The target, an addiction module antidote protein from Pseudomonadota: MPIQTEPFDAARYLESPEAQAELLSDAFQNGDASYIATTLGVIARARGMTLVAREAGVTREALYRTLSAEGDPKLSTLLGVMKALNISLHAEMRQ

The starting binder, a 120-residue nanobody: QVQLVESGGGMVQPGGSLRLSCAASGFTFSKYFMSWVRRAPGKGPEWVSDITFYGGFTYYADSVKGRFTISRDNAKNTLYLQMNSLKPEDTALYYCVKIDTGTPPIIYSWGQGTQVTVSS

Predicted complex (target, then binder):
């Protein structure tokens, strides 16, 4: 029998910290706030939205809205979420 | 309103190729992950492929990996699926899907689908 899957299966590709970092880096390299927010939302869903919201000090409902294509998280919210996800930022100068 | 209009389906023999297109309107196309999903006769929906905002990352179901290629042109608000080495098992109604991850549960917006039929 064929295996049915959900239309979006980001968990398969985001189980490793390296895959999560690669995707988030692509979002930052594009400089797109919606892409960054959406990508963090996908990672947070894979790790548990309630747990991430608790560790970041925000409500789960606020986290869903903020980490969406139409969200624009404050820098403090972004950093709190990244800390909760154990993701650090690194900056480098382009050539 | 969100509109997704698929095209490019048809009948082909096994081993053939088709290119599907999906014209998107009513939302900012470049701000969303997009998917292809298919529904074979008498079966539920099966995920085929995903693409990130700018196409930097693409993902495929094992059953199509190496044969199908997803792409997008954000300037034209169009999603594509290049299907090569088609098999009878690929016969299905193929849907373009917009993924909205800002809500529990995830909201999916579907097109009407385009029929792909692979038979000798």
């Amino acid at each position: 029998m064929p295996i049915q899957t959900e239309p979006f299966d980001a968990a398969r590709y985001l189980e490793s910290p390296e895959a999560q970092a690669e995707l988030l880096s692509d979002a930052f390299q594009n400089g797109d706030a919606s892409y960054i927010a959406t990508t963090l939302g996908v990672i947070a869903r894979a790790r548990g939205m309630t747990l991430v919201a608790r560790e970041a000090g925000v409500t789960r409902e606020a986290l869903y809205r903020t980490l969406s294509a139409e969200g624009d998280p404050k820098l403090s919210t972004l950093l709190g979420v990244m800390k909760a996800l154990n993701i650090s930022l690194h900056a480098e100068m382009r050539q | 309103q969100v509109q997704l209009v698929e095209s490019g389906g048809g009948m082909v023999q096994p081993g053939g190729s088709l290119r599907l297109s999906c014209a998107a309107s009513g939302f900012t196309f470049s701000k969303y992950f997009m998917s292809w999903v298919r529904r074979a006769p008498g079966k539920g929906p099966e995920w085929v492929s995903d693409i990130t905002f700018y196409g930097g990352f693409t993902y495929y179901a094992d059953s199509v990996k190496g044969r199908f290629t997803i792409s997008r042109d954000n300037a034209k608000n169009t999603l594509y699926l290049q299907m090569n080495s088609l098999k009878p098992e690929d016969t299905a109604l193929y849907y373009c899907v917009k993924i909205d991850t800002g809500t529990p549960p995830i909201i999916y917006s579907w097109g009407q689908g385009t029929q792909v039929t692979v038979s000798s």

The site combines a loop near the target's N-terminus, bearing Pro7 and Phe8, with helices that present Tyr13, Tyr35, Thr38 and Arg45, and with loops carrying the acidic Asp32 and Glu70. The nanobody's CDR1 and CDR2 gather around target Tyr35, CDR3 reaches target Arg45, and framework residues help cover target Pro7. Numbering runs sequentially along each chain and follows no antibody scheme. All structures and binding effects here are computed, not measured. Each mutant is compared with its parent, the best design up to that point.

The first mutant combines Phe33→Glu in CDR1 with Phe53→Ala in CDR2 and is computed to be strongly unfavorable. In the parent, both rings lie against target Tyr35 and Thr38, with Phe33 also meeting target Phe8. The mutant cannot be placed reliably on the target. Putting a charge among aromatic rings while removing a neighboring ring is a plausible cause, though the two effects cannot be separated.

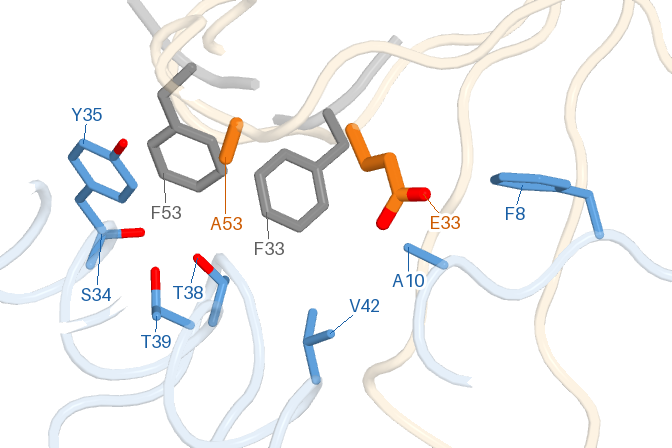
Phe33→Glu and Phe53→Ala near target Phe8, Tyr35 and Thr38, with old side chains gray, new ones orange and target residues blue. These views use one predicted model apiece and draw its polar contacts as dashes; only those that persist from model to model count as bonds in the text.

Pairing Phe53→Ala with Phe57→Leu, also in CDR2, is predicted to be very harmful. Binder Phe57 normally spreads across target Glu22, Leu23 and Asp26, and leucine offers a smaller surface without the flat face. Again no dependable complex emerges. Both mutants so far share alanine at 53, which casts suspicion on it without isolating it.

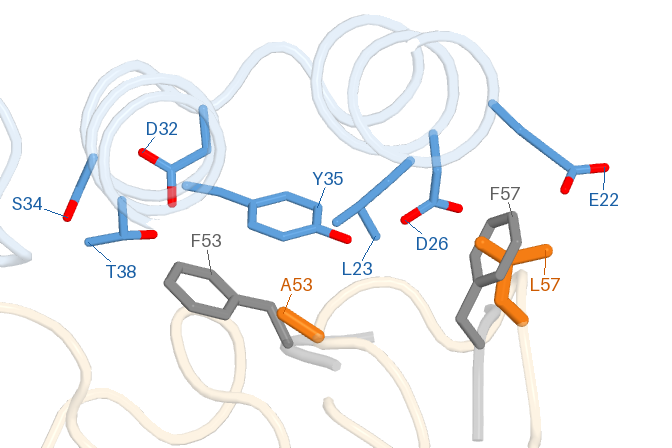
Phe57→Leu and Phe53→Ala with target Glu22, Leu23, Asp26 and Tyr35.

The adjacent CDR2 swaps Phe53→Trp and Tyr54→Gln are computed to be highly unfavorable. The parent's Tyr54 rests against target Asn30, Asp32 and Tyr35 and hydrogen-bonds to the aspartate. Glutamine gives up that ring, and tryptophan may crowd the space beside it, but the mutant's position is too uncertain to check either idea.

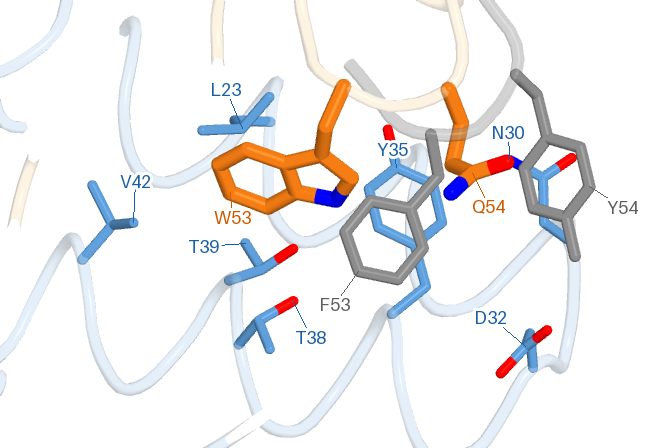
Phe53→Trp and Tyr54→Gln beside target Asn30, Asp32, Tyr35 and Thr38.

On its own, Lys31→Phe in CDR1 is predicted to be very harmful. The lysine lies against target Ser34, and its replacement leaves no trustworthy binding geometry. With target Asp32 and Glu70 nearby, this polar edge probably suits a flexible, positive side chain better than a hydrophobic ring.

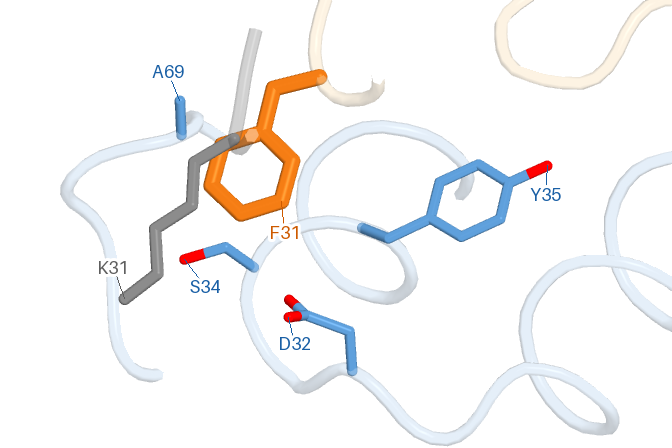
Lys31→Phe among target Asp32, Ser34, Tyr35 and Ala69.

A mutant carrying Tyr32→Lys in CDR1 and Tyr59→Trp in CDR2 is computed to be roughly neutral. Lysine keeps the contact with target Ala69 and replaces a hydrogen bond to Glu70 with a salt bridge. Tryptophan meets target Leu14 and Leu23 instead of Tyr13. Meanwhile, the backbone of binder Thr101 and Thr103 loses its hydrogen bonds to target Arg45. Gains and losses may cancel, and the parent is retained.

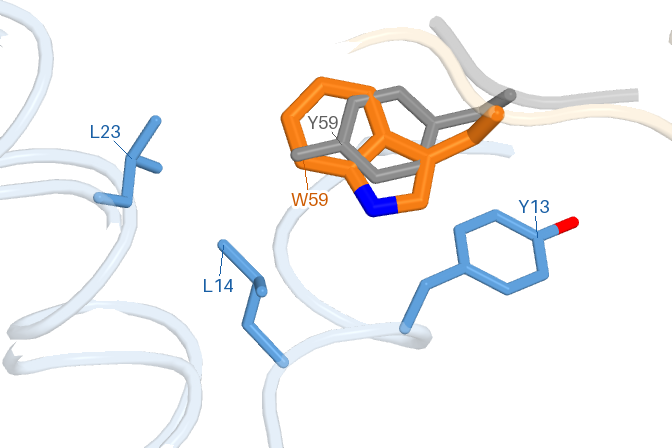
Tyr59→Trp with target Tyr13, Leu14 and Leu23.

Ser35→Leu in CDR1, together with Phe53→Leu, is predicted to be harmless but brings no gain. Binder position 35 only grazes the target in either form. Leu53 still touches target Ser34 and Tyr35 but not Thr38. The binder shifts, so that its Phe33, Asp50 and Ile99 leave target Phe8 while Trp47 meets it, and its Lys31 pairs with target Glu70. An aromatic ring at 53 thus seems dispensable in this setting. Neither swap is kept.

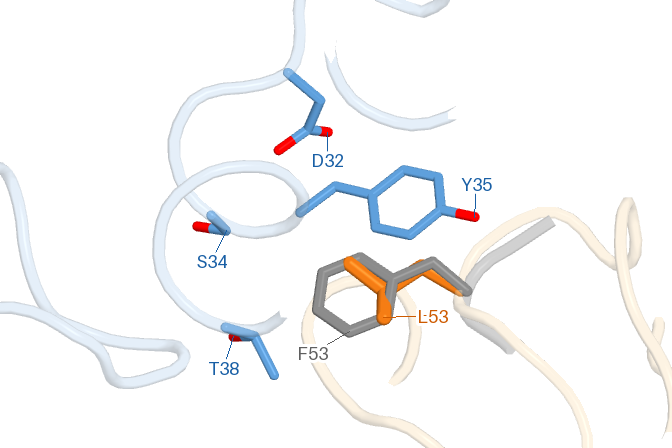
Phe53→Leu near target Ser34, Tyr35 and Thr38.

The CDR3 swap Thr103→Ser is computed to be favorable. Both residues hydrogen-bond to target Arg45 through the backbone, so removing the methyl group leaves that bond intact. Elsewhere, binder Tyr108 gains a contact with target Phe8. Serine lacks threonine's branch and may let the loop settle more comfortably. This mutant becomes the parent.

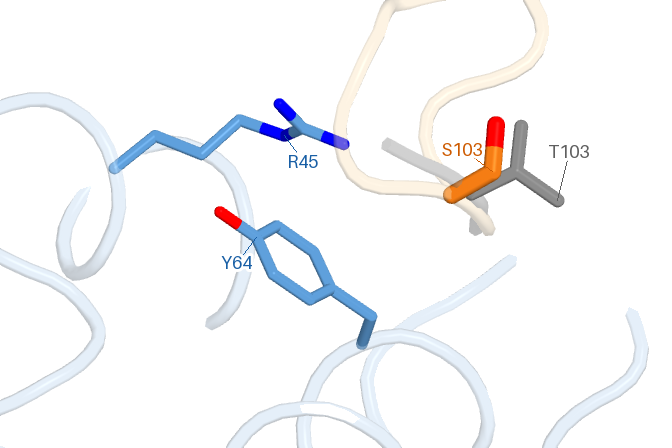
Thr103→Ser beside target Arg45 and Tyr64.

Introducing Tyr32→Trp and Tyr59→Met is predicted to be harmful. Tryptophan covers target Ala69 and Glu70 but lacks the tyrosine's hydrogen bond to the latter, while methionine touches target Tyr13 and Leu14. As the binder moves, its Lys31 leaves target Ser34 for a salt bridge with Asp32, and its Phe57 loses target Glu22. The earlier neutral mutant with Lys32 kept a polar link to Glu70, suggesting that this link matters, although Met59 may share the blame.

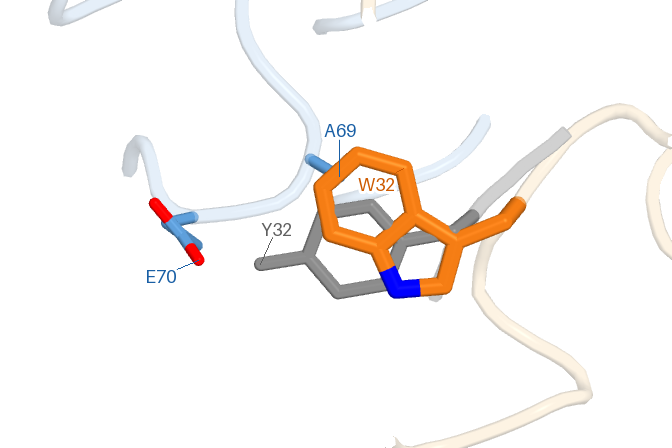
Tyr32→Trp with target Ala69 and Glu70.

In CDR2, Thr52→Ile with Phe57→Trp is computed to be unfavorable. Tryptophan preserves the contacts with target Glu22, Leu23 and Asp26 and even adds a hydrogen bond to Asp26. Isoleucine, however, meets target Tyr13 where threonine met Tyr35. Binder Phe33 also loses Tyr35, and binder Phe53 trades target Ser34 and Thr38 for Leu23, Ala27 and Thr39. This rearrangement may cost more than the new bond returns.

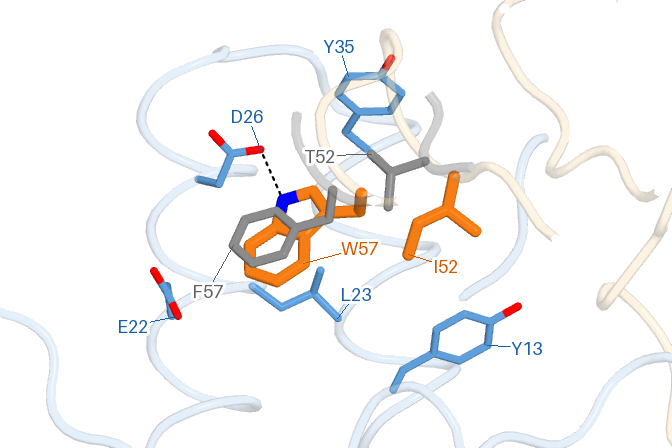
Phe57→Trp and Thr52→Ile among target Tyr13, Leu23, Asp26 and Tyr35.

The conservative swaps Asp50→Glu in CDR2 and Thr101→Ser in CDR3 are predicted to make little difference. The parent's Asp50 touches target Phe8 and hydrogen-bonds to Tyr13, whereas the longer glutamate hardly engages the target. Binder positions 101 and 103 also lose their backbone bonds to target Arg45. New packing may compensate, as framework Val37 and Trp47 reach target Phe8 and binder Tyr59 reaches target Leu14. The parent stays.

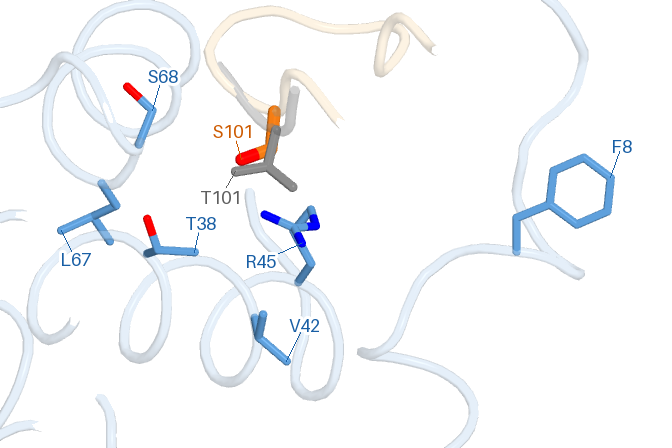
Thr101→Ser near target Phe8, Arg45, Leu67 and Ser68.

Ser30→Arg in CDR1, combined with Phe53→His, is predicted to be helpful. Serine has no lasting partner, but arginine is long enough to form a salt bridge with target Asp32. Histidine keeps a ring against target Tyr35 and adds a hydrogen bond to Thr38. Binder Lys31 also pairs with target Glu70, so both acidic residues now face positive charges. Either swap could account for the gain, and both pass into the new parent.

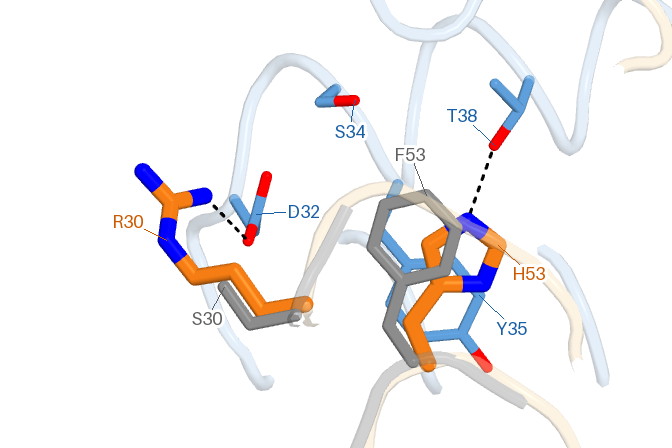
Phe53→His and Ser30→Arg with target Asp32, Tyr35 and Thr38.

Against this parent, Asp50→Leu with Tyr54→Ser is computed to be unfavorable. Here Asp50 forms a salt bridge with target Arg12 and a hydrogen bond with Tyr13, neither of which a leucine side chain can supply. Serine only brushes target Tyr35 and gives up the tyrosine's hold on Asn30 and Asp32. The binder shifts and its Arg30 and Lys31 salt bridges break, losses that added framework packing apparently cannot repay.

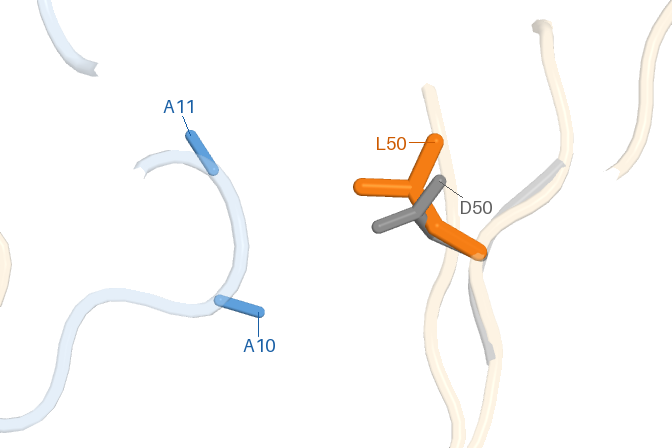
Asp50→Leu near target Ala10 and Ala11, with the old binder laid onto the new pose.

The single swap His53→Ala is predicted to be severely harmful. Alanine still touches target Tyr35, but the hydrogen bond to Thr38 disappears. That bond is unlikely to be the whole explanation, since phenylalanine and leucine serve here without it. More probably the position needs enough bulk to fit against the helix, which would also agree with the earlier Ala53 mutants.

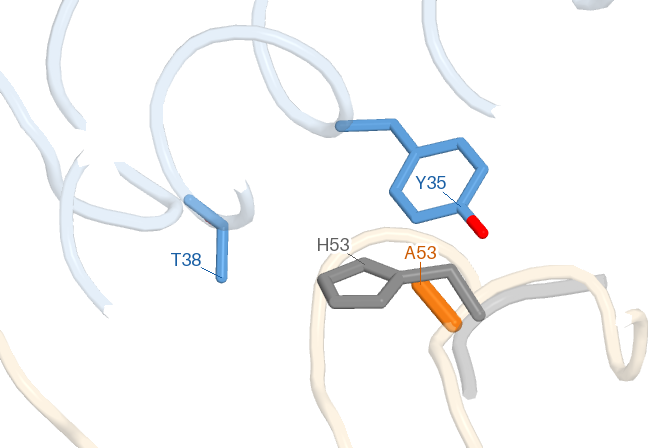
His53→Ala beside target Tyr35 and Thr38.

Combining Thr52→Ile with Thr101→Leu is computed to be strongly unfavorable. Both larger side chains keep their old contacts and add more, Ile52 with target Tyr13 and Leu23, and Leu101 by packing against target Arg45. Yet binder His53 loses its hydrogen bond to target Thr38, and binder Trp47 leaves target Pro7. Crowding is possible, but the contacts do not readily explain so large a penalty.

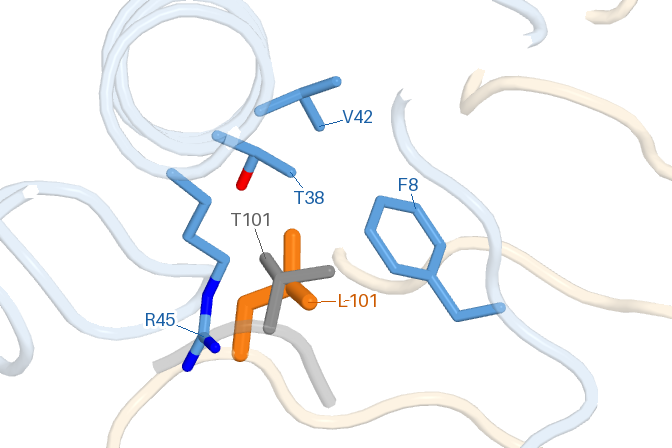
Thr101→Leu among target Phe8, Thr38, Val42 and Arg45.

In CDR3, Tyr108→Asn is predicted to be very harmful. The parent's tyrosine lies against target Pro7 and Phe8 and hydrogen-bonds to Glu6, whereas asparagine makes no persistent contact. The binder shifts, and its Phe33 and Val37 lose target Phe8 and Pro7, respectively. Aromatic faces pack well against proline and phenylalanine, so this ring probably helps seat the target's N-terminal loop.

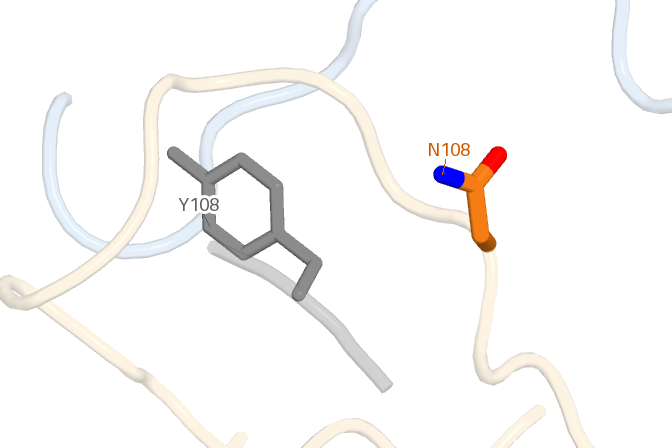
Tyr108→Asn, with the old binder laid onto the new pose and no target residue close enough to draw.

The neighboring CDR3 swaps Pro105→Glu and Ile106→Pro are computed to be favorable. Position 105 has no stable partner before or after, and Pro106 touches target Phe8 as isoleucine did. Binder Ile99 gains packing with target Pro7, and His53 with target Thr38, while binder Lys31 and Phe33 shed some contacts. These exchanges offer no clear explanation, though moving the proline may favor a better-fitting loop shape. Both swaps are kept.

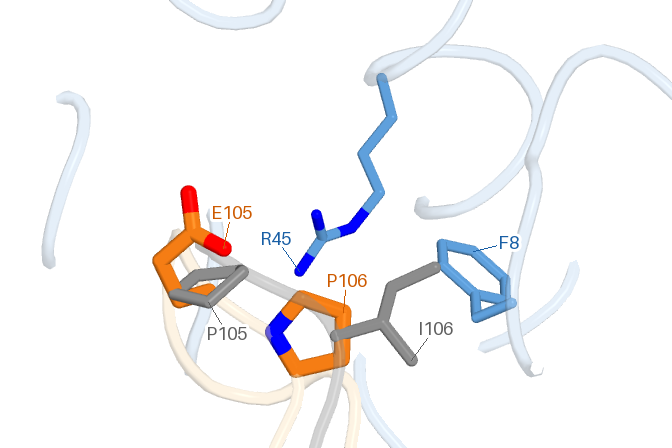
Ile106→Pro and Pro105→Glu near target Phe8 and Arg45.

The best design overall carries Ser30→Arg, Phe53→His, Thr103→Ser, Pro105→Glu and Ile106→Pro. It is predicted to be far better than the starting nanobody, and its interface is modelled with confidence.

Its sequence is: QVQLVESGGGMVQPGGSLRLSCAASGFTFRKYFMSWVRRAPGKGPEWVSDITHYGGFTYYADSVKGRFTISRDNAKNTLYLQMNSLKPEDTALYYCVKIDTGSPEPIYSWGQGTQVTVSS

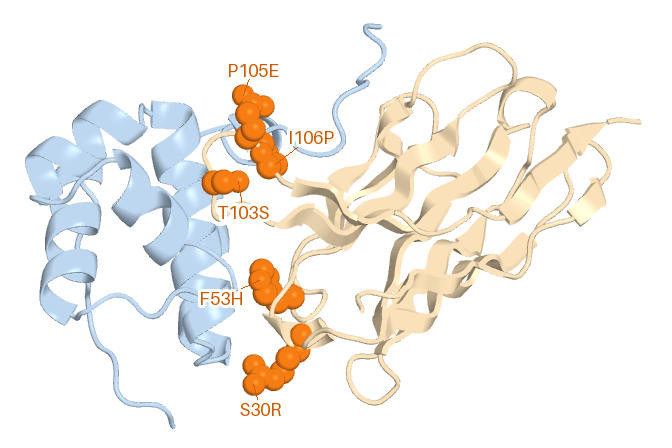
The whole final complex, with the target pale blue, the binder pale orange and side chains that differ from the start as orange spheres.

The predictions favor a binder that surrounds target Pro7 and Phe8 with aromatic and nonpolar side chains. Binder Tyr108 has the clearest support in that role, joined by Phe33, Val37, Ile99, Pro106 and Trp110. Against target Tyr35 and Thr38, they favor a medium-sized or ring-bearing residue at binder position 53, histidine in the best design, flanked by Thr52 and Tyr54. Target Asp32 and Glu70 are best met by positive and hydrogen-bonding groups at binder positions 30 to 32, while binder Asp50 complements target Arg12 and Tyr13. CDR3 holds target Arg45 through its backbone, with serine preferred to threonine at 103.

The clearest things to avoid are alanine at binder position 53, asparagine in place of the ring at 108 and phenylalanine at 31. Evidence from paired swaps also argues against a charge at 33, isoleucine at 52 and loss of the ring at 54. Added hydrophobic contact is not in itself predicted to help, particularly where it displaces existing hydrogen bonds or salt bridges.